A protein surface built from helices poses a mixed chemical problem: nonpolar side chains lie beside charged ones, and a binder must cover the former without stranding the latter away from water. Here that surface belongs to a DksA C4-type domain-containing protein from Neiella, and the binder is an antibody Fv. All structures and binding changes below are computed by a model, not measured.

The target sequence is: MVTKQHSAQLERFKKTLESEHQLLIADLAMALTSIETETSRNVLANLKALSCDELVELLADEECPEINRTLKRLRAVDASLCQTELGLYGFCADCEKAIELDMLQRDATQQRCYACDQIHRHVKKNNKRILL

The starting design is: VH: QVQLKESGPGLVAPSQSLSITCTVSGFSLTYSVVSWIRQPPGKGLEWLGVIYSVGLKFYNSAFLSRLSISKDNSKSQVFLKMNSLQTDDTAIYYCVRIGSYWLDVWGAGTTVTVSS VL: DVLMTQTPLSLPVSLGDQASISCRSSQSLPEGFAFSSREWYLQKPGQSPQLLIYKVSNRASGVPDRFSGSGSGTDFTLKINRVEAEDLGLYYCFQSQPNSFTFGGGTKLEIK

Numbering runs sequentially along each chain, without an antibody scheme. At the start, heavy-chain CDR-H1 lies against target Arg41, Leu44 and Ala45, while CDR-H2 reaches from target Gln22 to Lys48. The light chain covers target Leu23 and Asp27, and both chains meet over target Met30. Each mutant is built on the best design so far, called the working design, and compared with it.

Is heavy-chain V54N + S100G bad news for binding?

Result: No, predicted binding rises, and this becomes the working design. In CDR-H2, Asn54 still rests against target Leu47 and Lys48, though without valine's backbone hydrogen bond to Lys48. Heavy-chain Ser53 gains a hydrogen bond to the target's Leu44 backbone, and heavy-chain Tyr52 reaches target Ala29, while heavy-chain Leu56 leaves target Ile25 and Ala26. Gly100 in CDR-H3 only grazes the target. This mutant cannot apportion the credit.

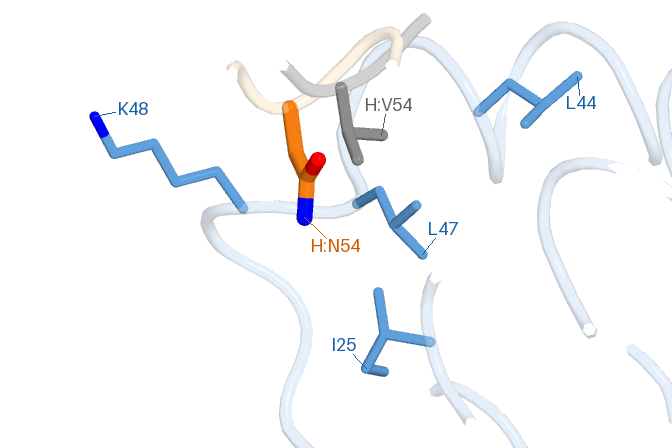
Heavy-chain V54N is shown with the old side chain gray, the new one orange, and target Ile25, Leu44, Leu47 and Lys48 blue. Each close-up shows one of several predicted models, with close polar atoms joined by dashes; the text follows the consensus of the predictions, so the two can differ.

Is binding lost with heavy-chain N54V + I98L + G100S?

Result: Yes, predicted binding declines. The two reversions bring back the earlier CDR-H2 arrangement, without the Ser53 hydrogen bond. In CDR-H3, Leu98 touches target Met30 as isoleucine does, so the reversions are the likelier cause.

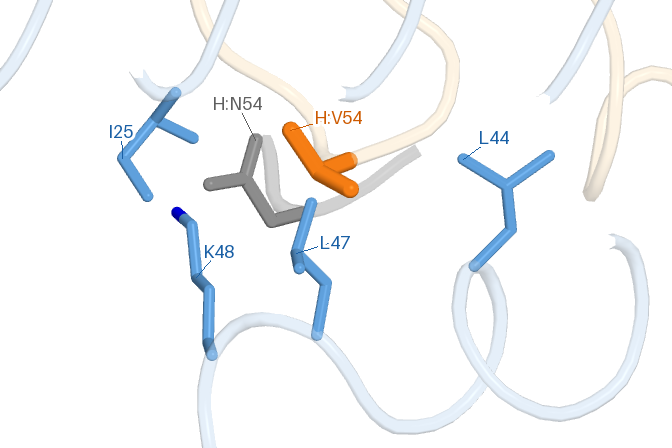
Heavy-chain N54V is shown with target Ile25, Leu44, Leu47 and Lys48.

Does light-chain F35G improve binding to the target?

Result: No, it makes predicted binding far worse. Phe35 in CDR-L1 lies against target Met30 and hydrogen-bonds through its backbone to target Asp27. The glycine mutant cannot be placed reliably on the target. Removing the ring may both empty a nonpolar space and loosen the loop.

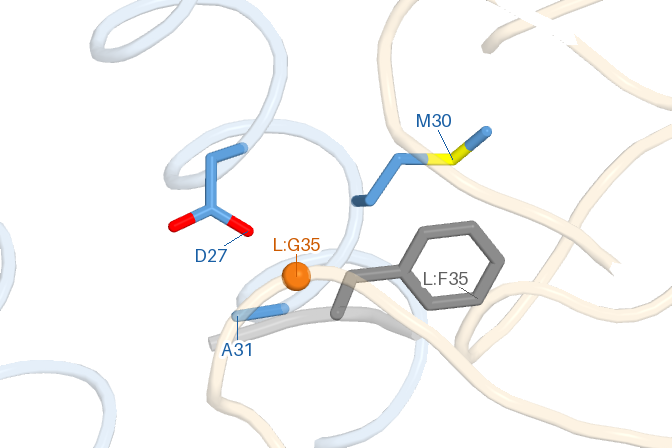
Light-chain F35G is overlaid on the earlier pose, beside target Asp27, Met30 and Ala31.

What happens to binding in the heavy-chain N54Q mutant?

Result: It is predicted to go down. Glutamine keeps contact with target Leu47 but loses Lys48, and the bond from heavy-chain Ser53 to target Leu44 disappears. The same amide on a longer stalk seems to fit less well.

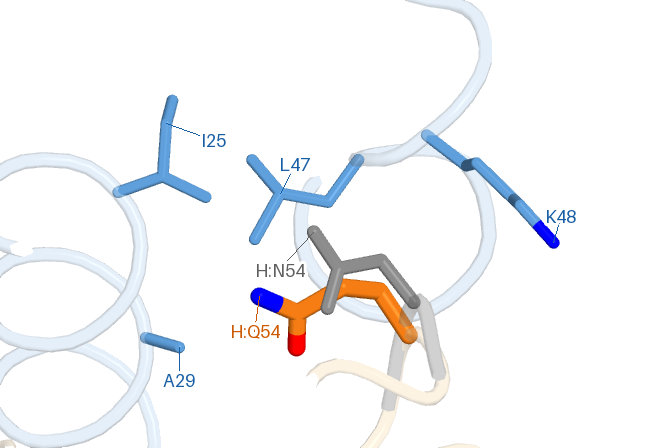
Heavy-chain N54Q is shown with target Ile25, Ala29, Leu47 and Lys48.

Does the light-chain E31S mutant bind less well than the working design?

Result: No, it is predicted to bind about as well. Neither side chain at this CDR-L1 position makes lasting contact with the target, which probably explains why losing the charge matters little. Glu31 stays.

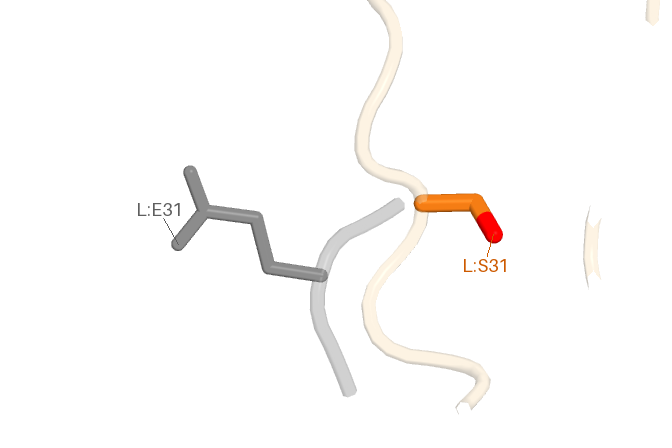
Light-chain E31S is shown with the old binder overlaid on the new pose and no target residue near enough to draw.

Does heavy-chain G99K spell trouble for binding?

Result: No, predicted binding rises, and the mutation is kept. Glycine only brushes target Thr33, whereas lysine extends from CDR-H3 to form a salt bridge with Glu36 in a target loop. Heavy-chain Gly100 gains a backbone hydrogen bond to target Thr33, and heavy-chain Tyr101 meets target Met30. These gains apparently outweigh lost CDR-L1 packing against target Asp27, Met30 and Glu66.

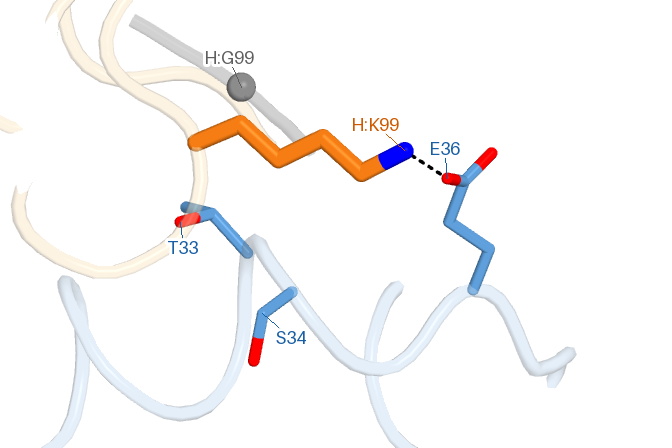
Heavy-chain G99K is shown with target Thr33, Ser34 and Glu36.

Is binding lost with heavy-chain Y101R?

Result: No, it is roughly preserved in the prediction. Tyr101 in CDR-H3 hydrogen-bonds to target Asp27 and touches Met30 and Ala31. Arginine keeps the Met30 contact and forms salt bridges with target Asp27 and Glu66, while heavy-chain Lys99 loses packing against target Glu36. The cost of pulling charges out of water may offset the new bridges. Tyr101 stays in the working design.

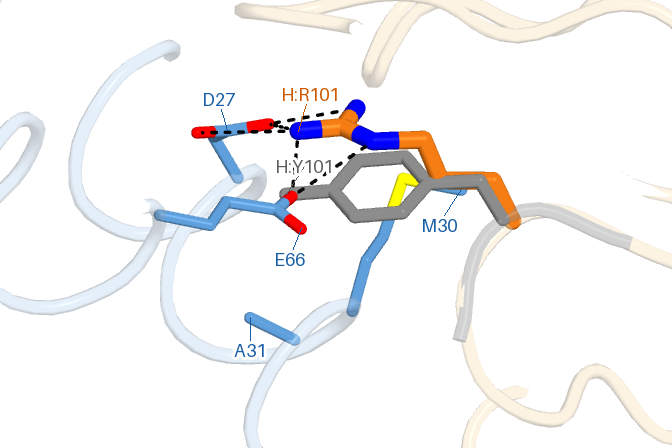
Heavy-chain Y101R is shown with target Asp27, Met30, Ala31 and Glu66.

Does light-chain S96A improve binding?

Result: No, it is computed to be roughly neutral and is not kept. Ser96 in CDR-L3 only skims target Met30, and alanine has no lasting contact. Light-chain Phe33 regains contact with target Asp27, without evident benefit.

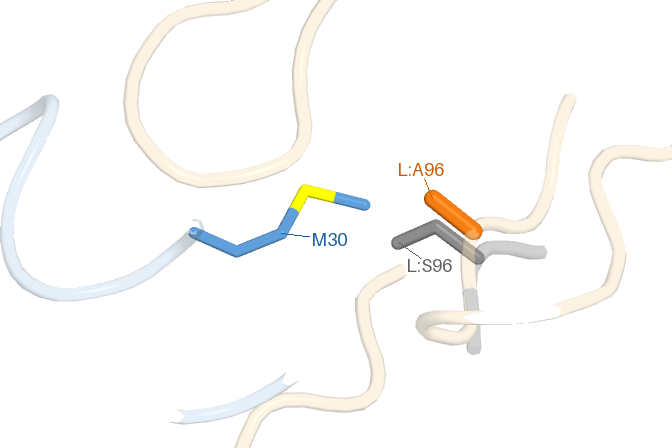
Light-chain S96A is shown with target Met30.

What happens to binding with heavy-chain Y52R + Y101F and light-chain S96T?

Result: It is predicted to fall sharply, and no dependable pose emerges. In the working design, heavy-chain Tyr52 covers target Ala26, Ala29 and Met30, a nonpolar patch likely to suit arginine poorly. Heavy-chain Phe101 also lacks the hydroxyl that can bond to target Asp27, and light-chain Thr96 adds bulk near Met30. Any of these could contribute.

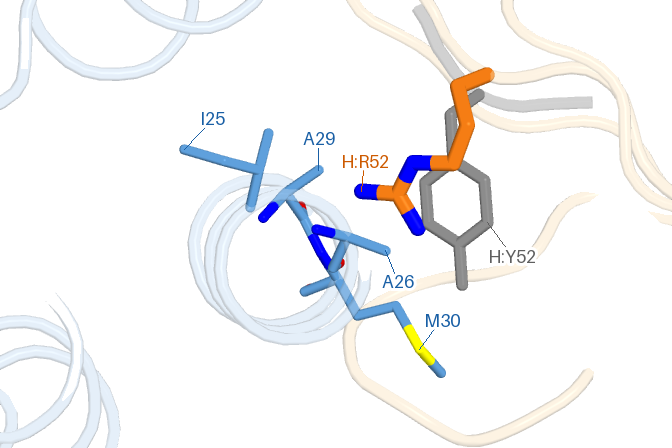
Heavy-chain Y52R is overlaid on the earlier pose, beside target Ile25, Ala26, Ala29 and Met30.

Does the mutant with heavy-chain G55D + Y101R and light-chain A34S bind less well than the working design?

Result: No, it is predicted to bind better, and all three mutations are carried forward. Heavy-chain Arg101 again bridges target Asp27 and Glu66. Where glycine has no lasting contact, Asp55 in CDR-H2 just reaches target Lys48. Ser34 in CDR-L1 gives up alanine's backbone bond to Asp27 and grazes target Arg69. Since Y101R alone is about neutral, the gain probably needs one or both of its companions, perhaps through attraction between Asp55 and Lys48, but such faint contacts do not settle it.

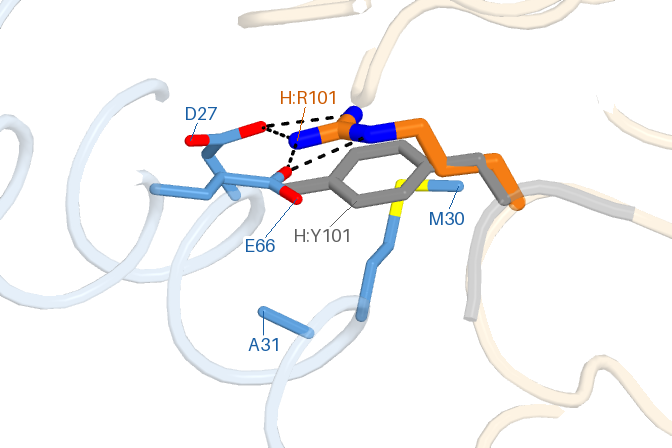
Heavy-chain Y101R is shown in this mutant with target Asp27, Met30, Ala31 and Glu66.

Is heavy-chain G100P + light-chain F101L bad news for binding?

Result: Yes, predicted binding suffers badly, and the pose shifts. Proline, rigid and lacking a backbone NH, loses glycine's hydrogen bond to target Thr33. In CDR-L3, leucine loses the contact that Phe101 makes with target Met30. Heavy-chain bonds to the backbone of target Leu44 and Ala45 also vanish. Either mutation could drive the disruption.

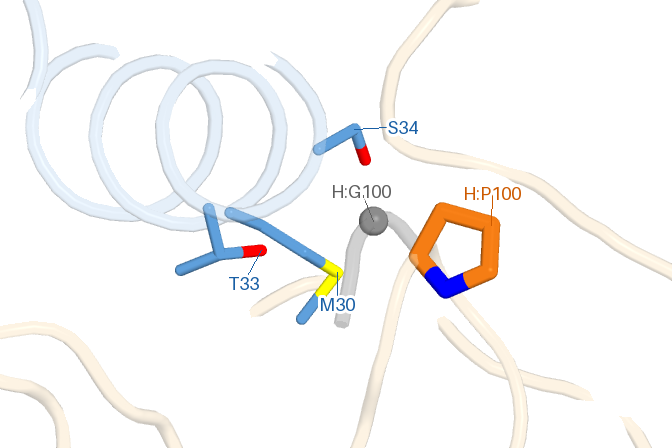
Heavy-chain G100P is shown with target Met30, Thr33 and Ser34.

Is binding lost with heavy-chain N54D + D55G + R101Y?

Result: Yes, predicted binding declines steeply, with no trustworthy pose to inspect. The reversions remove the acid near target Lys48 and the arginine that pairs with target Asp27 and Glu66. Earlier working designs tolerate both restored residues, so suspicion also falls on Asp54, which would put a charge against target Leu47. Its effect is not isolated.

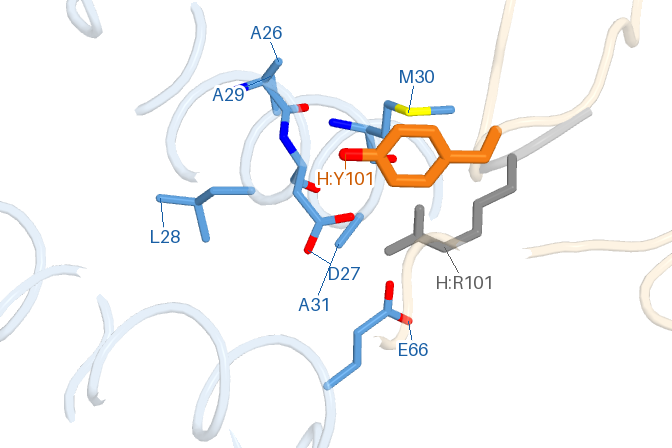
Heavy-chain R101Y is overlaid on the earlier pose, near target residues including Asp27, Met30 and Glu66.

Does heavy-chain N54V alone improve binding?

Result: No, it makes predicted binding worse. Both side chains touch target Leu47 and Lys48. With valine, neighboring residues gain packing on target Ala26 and Ala45, but heavy-chain Thr30 loses its backbone hydrogen bond with Ala45. Each valine or glutamine replacement of Asn54 costs a nearby bond to the target backbone, suggesting that asparagine helps seat the surrounding loops.

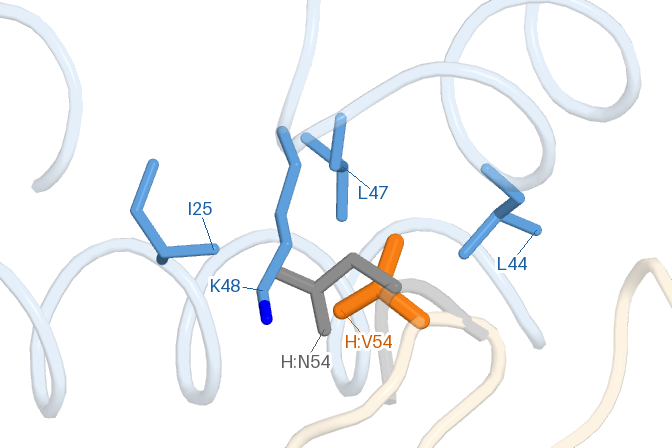
Heavy-chain N54V is shown beside target Ile25, Leu44, Leu47 and Lys48.

What happens to binding with heavy-chain R101F + light-chain P98I?

Result: It is expected to drop a long way. Heavy-chain Phe101 still touches target Met30 but cannot form salt bridges with Asp27 and Glu66. Ile98 in CDR-L3 keeps proline's contacts with target Ala26, Asp27 and Met30, and CDR-H3 gains some packing elsewhere. Leaving the acids unpaired is a plausible cause, though losing proline's rigidity may also matter.

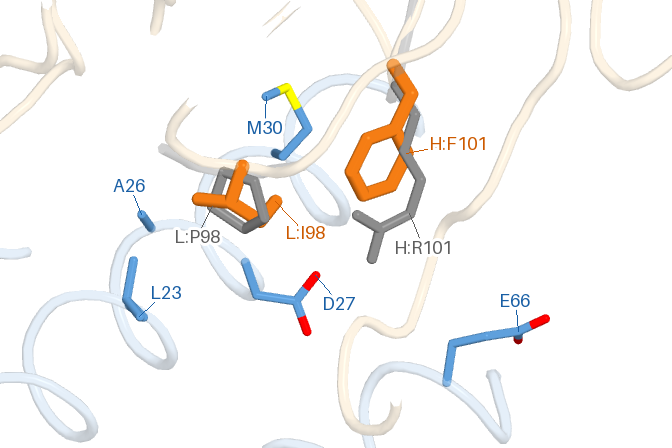
Light-chain P98I and heavy-chain R101F are shown with target Leu23, Ala26, Asp27, Met30 and Glu66.

Does the heavy-chain T30L mutant bind less well than the working design?

Result: No, modelled binding is about the same, and Thr30 stays. Leucine in CDR-H1 only brushes target Leu44 and Ala45, and the backbone bond with Ala45 goes. That bond therefore seems dispensable by itself, so its loss cannot fully explain the N54V result.

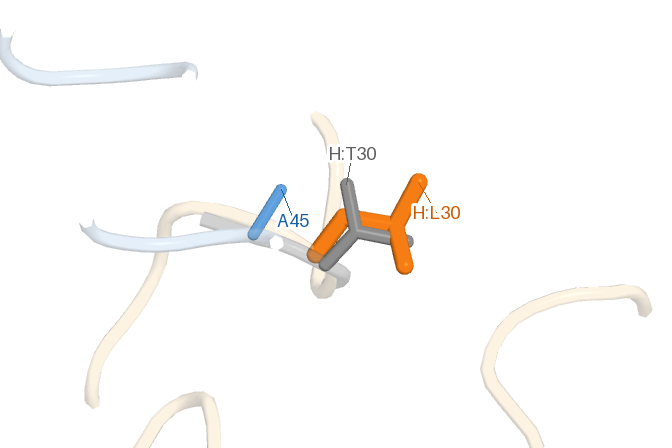
Heavy-chain T30L is shown with target Ala45.

Is heavy-chain Y31L + R101I bad news for binding?

Result: Yes, predicted binding suffers greatly. Leu31 in CDR-H1 keeps tyrosine's contacts with target Arg41 and Leu44 and adds Ala45. Ile101, however, loses both salt bridges and the contact with target Met30, and heavy-chain Thr30 and Ser53 lose their bonds to the target backbone. The abandoned acids are again a likely contributor.

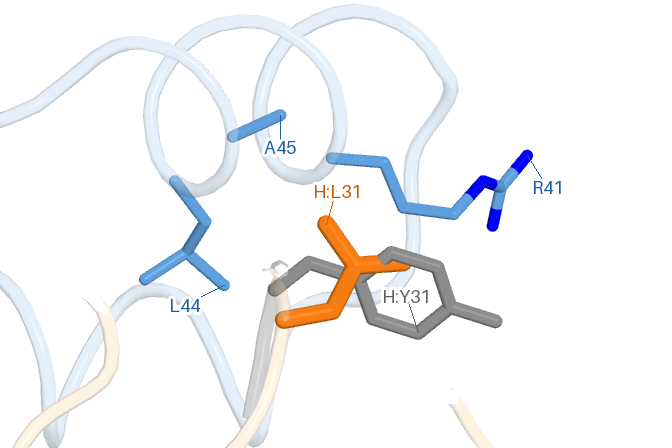
Heavy-chain Y31L is shown with target Arg41, Leu44 and Ala45.

Is binding lost with heavy-chain Y31L + light-chain F35L?

Result: Yes, predicted binding declines. Heavy-chain Leu31 packs as in the previous mutant, and the neighboring Thr30 again loses its backbone bond. Light-chain Phe35 rests against target Leu23 and Asp27, whereas leucine scarcely reaches Asp27. An aromatic ring may fill either site better, but the two effects cannot be separated.

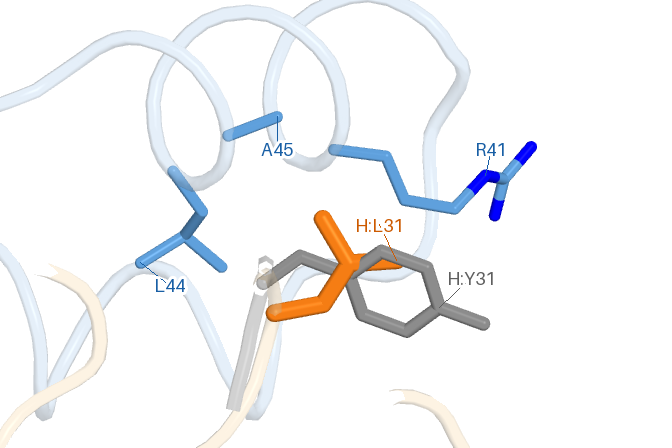
Heavy-chain Y31L is shown in this mutant beside target Arg41, Leu44 and Ala45.

The best design overall carries heavy-chain V54N + G55D + G99K + S100G + Y101R and light-chain A34S, and is predicted to bind far better than the start, with a confidently modelled interface.

Its sequence is: VH: QVQLKESGPGLVAPSQSLSITCTVSGFSLTYSVVSWIRQPPGKGLEWLGVIYSNDLKFYNSAFLSRLSISKDNSKSQVFLKMNSLQTDDTAIYYCVRIKGRWLDVWGAGTTVTVSS VL: DVLMTQTPLSLPVSLGDQASISCRSSQSLPEGFSFSSREWYLQKPGQSPQLLIYKVSNRASGVPDRFSGSGSGTDFTLKINRVEAEDLGLYYCFQSQPNSFTFGGGTKLEIK

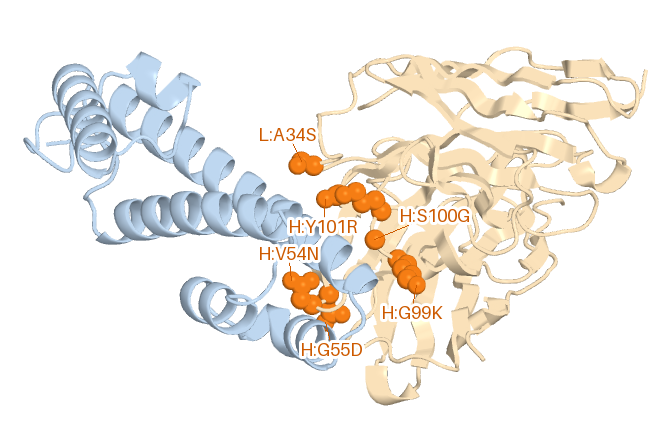
The final complex is shown with the target pale blue, the binder pale orange, and side chains that differ from the start as orange spheres.

The predictions favor a binder that covers this target's nonpolar center and pairs with the acids around it. Heavy-chain Tyr52 and light-chain Pro98 and Phe101 surround target Met30. Heavy-chain Phe58 and light-chain Phe35 cover target Leu23, and heavy-chain Tyr31 lies against target Arg41 and Leu44.

In CDR-H3, the favored pattern is a long positive side chain at 99 for target Glu36, glycine at 100 for a backbone bond to target Thr33, and a hydrogen-bond donor at 101 for target Asp27. Tyrosine and arginine fare similarly there, with arginine appearing in the best design alongside heavy-chain Asp55 and light-chain Ser34. At heavy-chain 54, the short, neutral amide of asparagine is preferred to valine or glutamine. Heavy-chain 30 and light-chain 31 and 96 tolerate the single mutations tried.

The predictions argue clearly against reducing light-chain Phe35 to glycine. Less directly, because the evidence comes from combined mutations, they warn against a charge at heavy-chain 52 or 54, proline at heavy-chain 100, a purely nonpolar side chain at heavy-chain 101, and trading the interface's aromatic rings for leucine.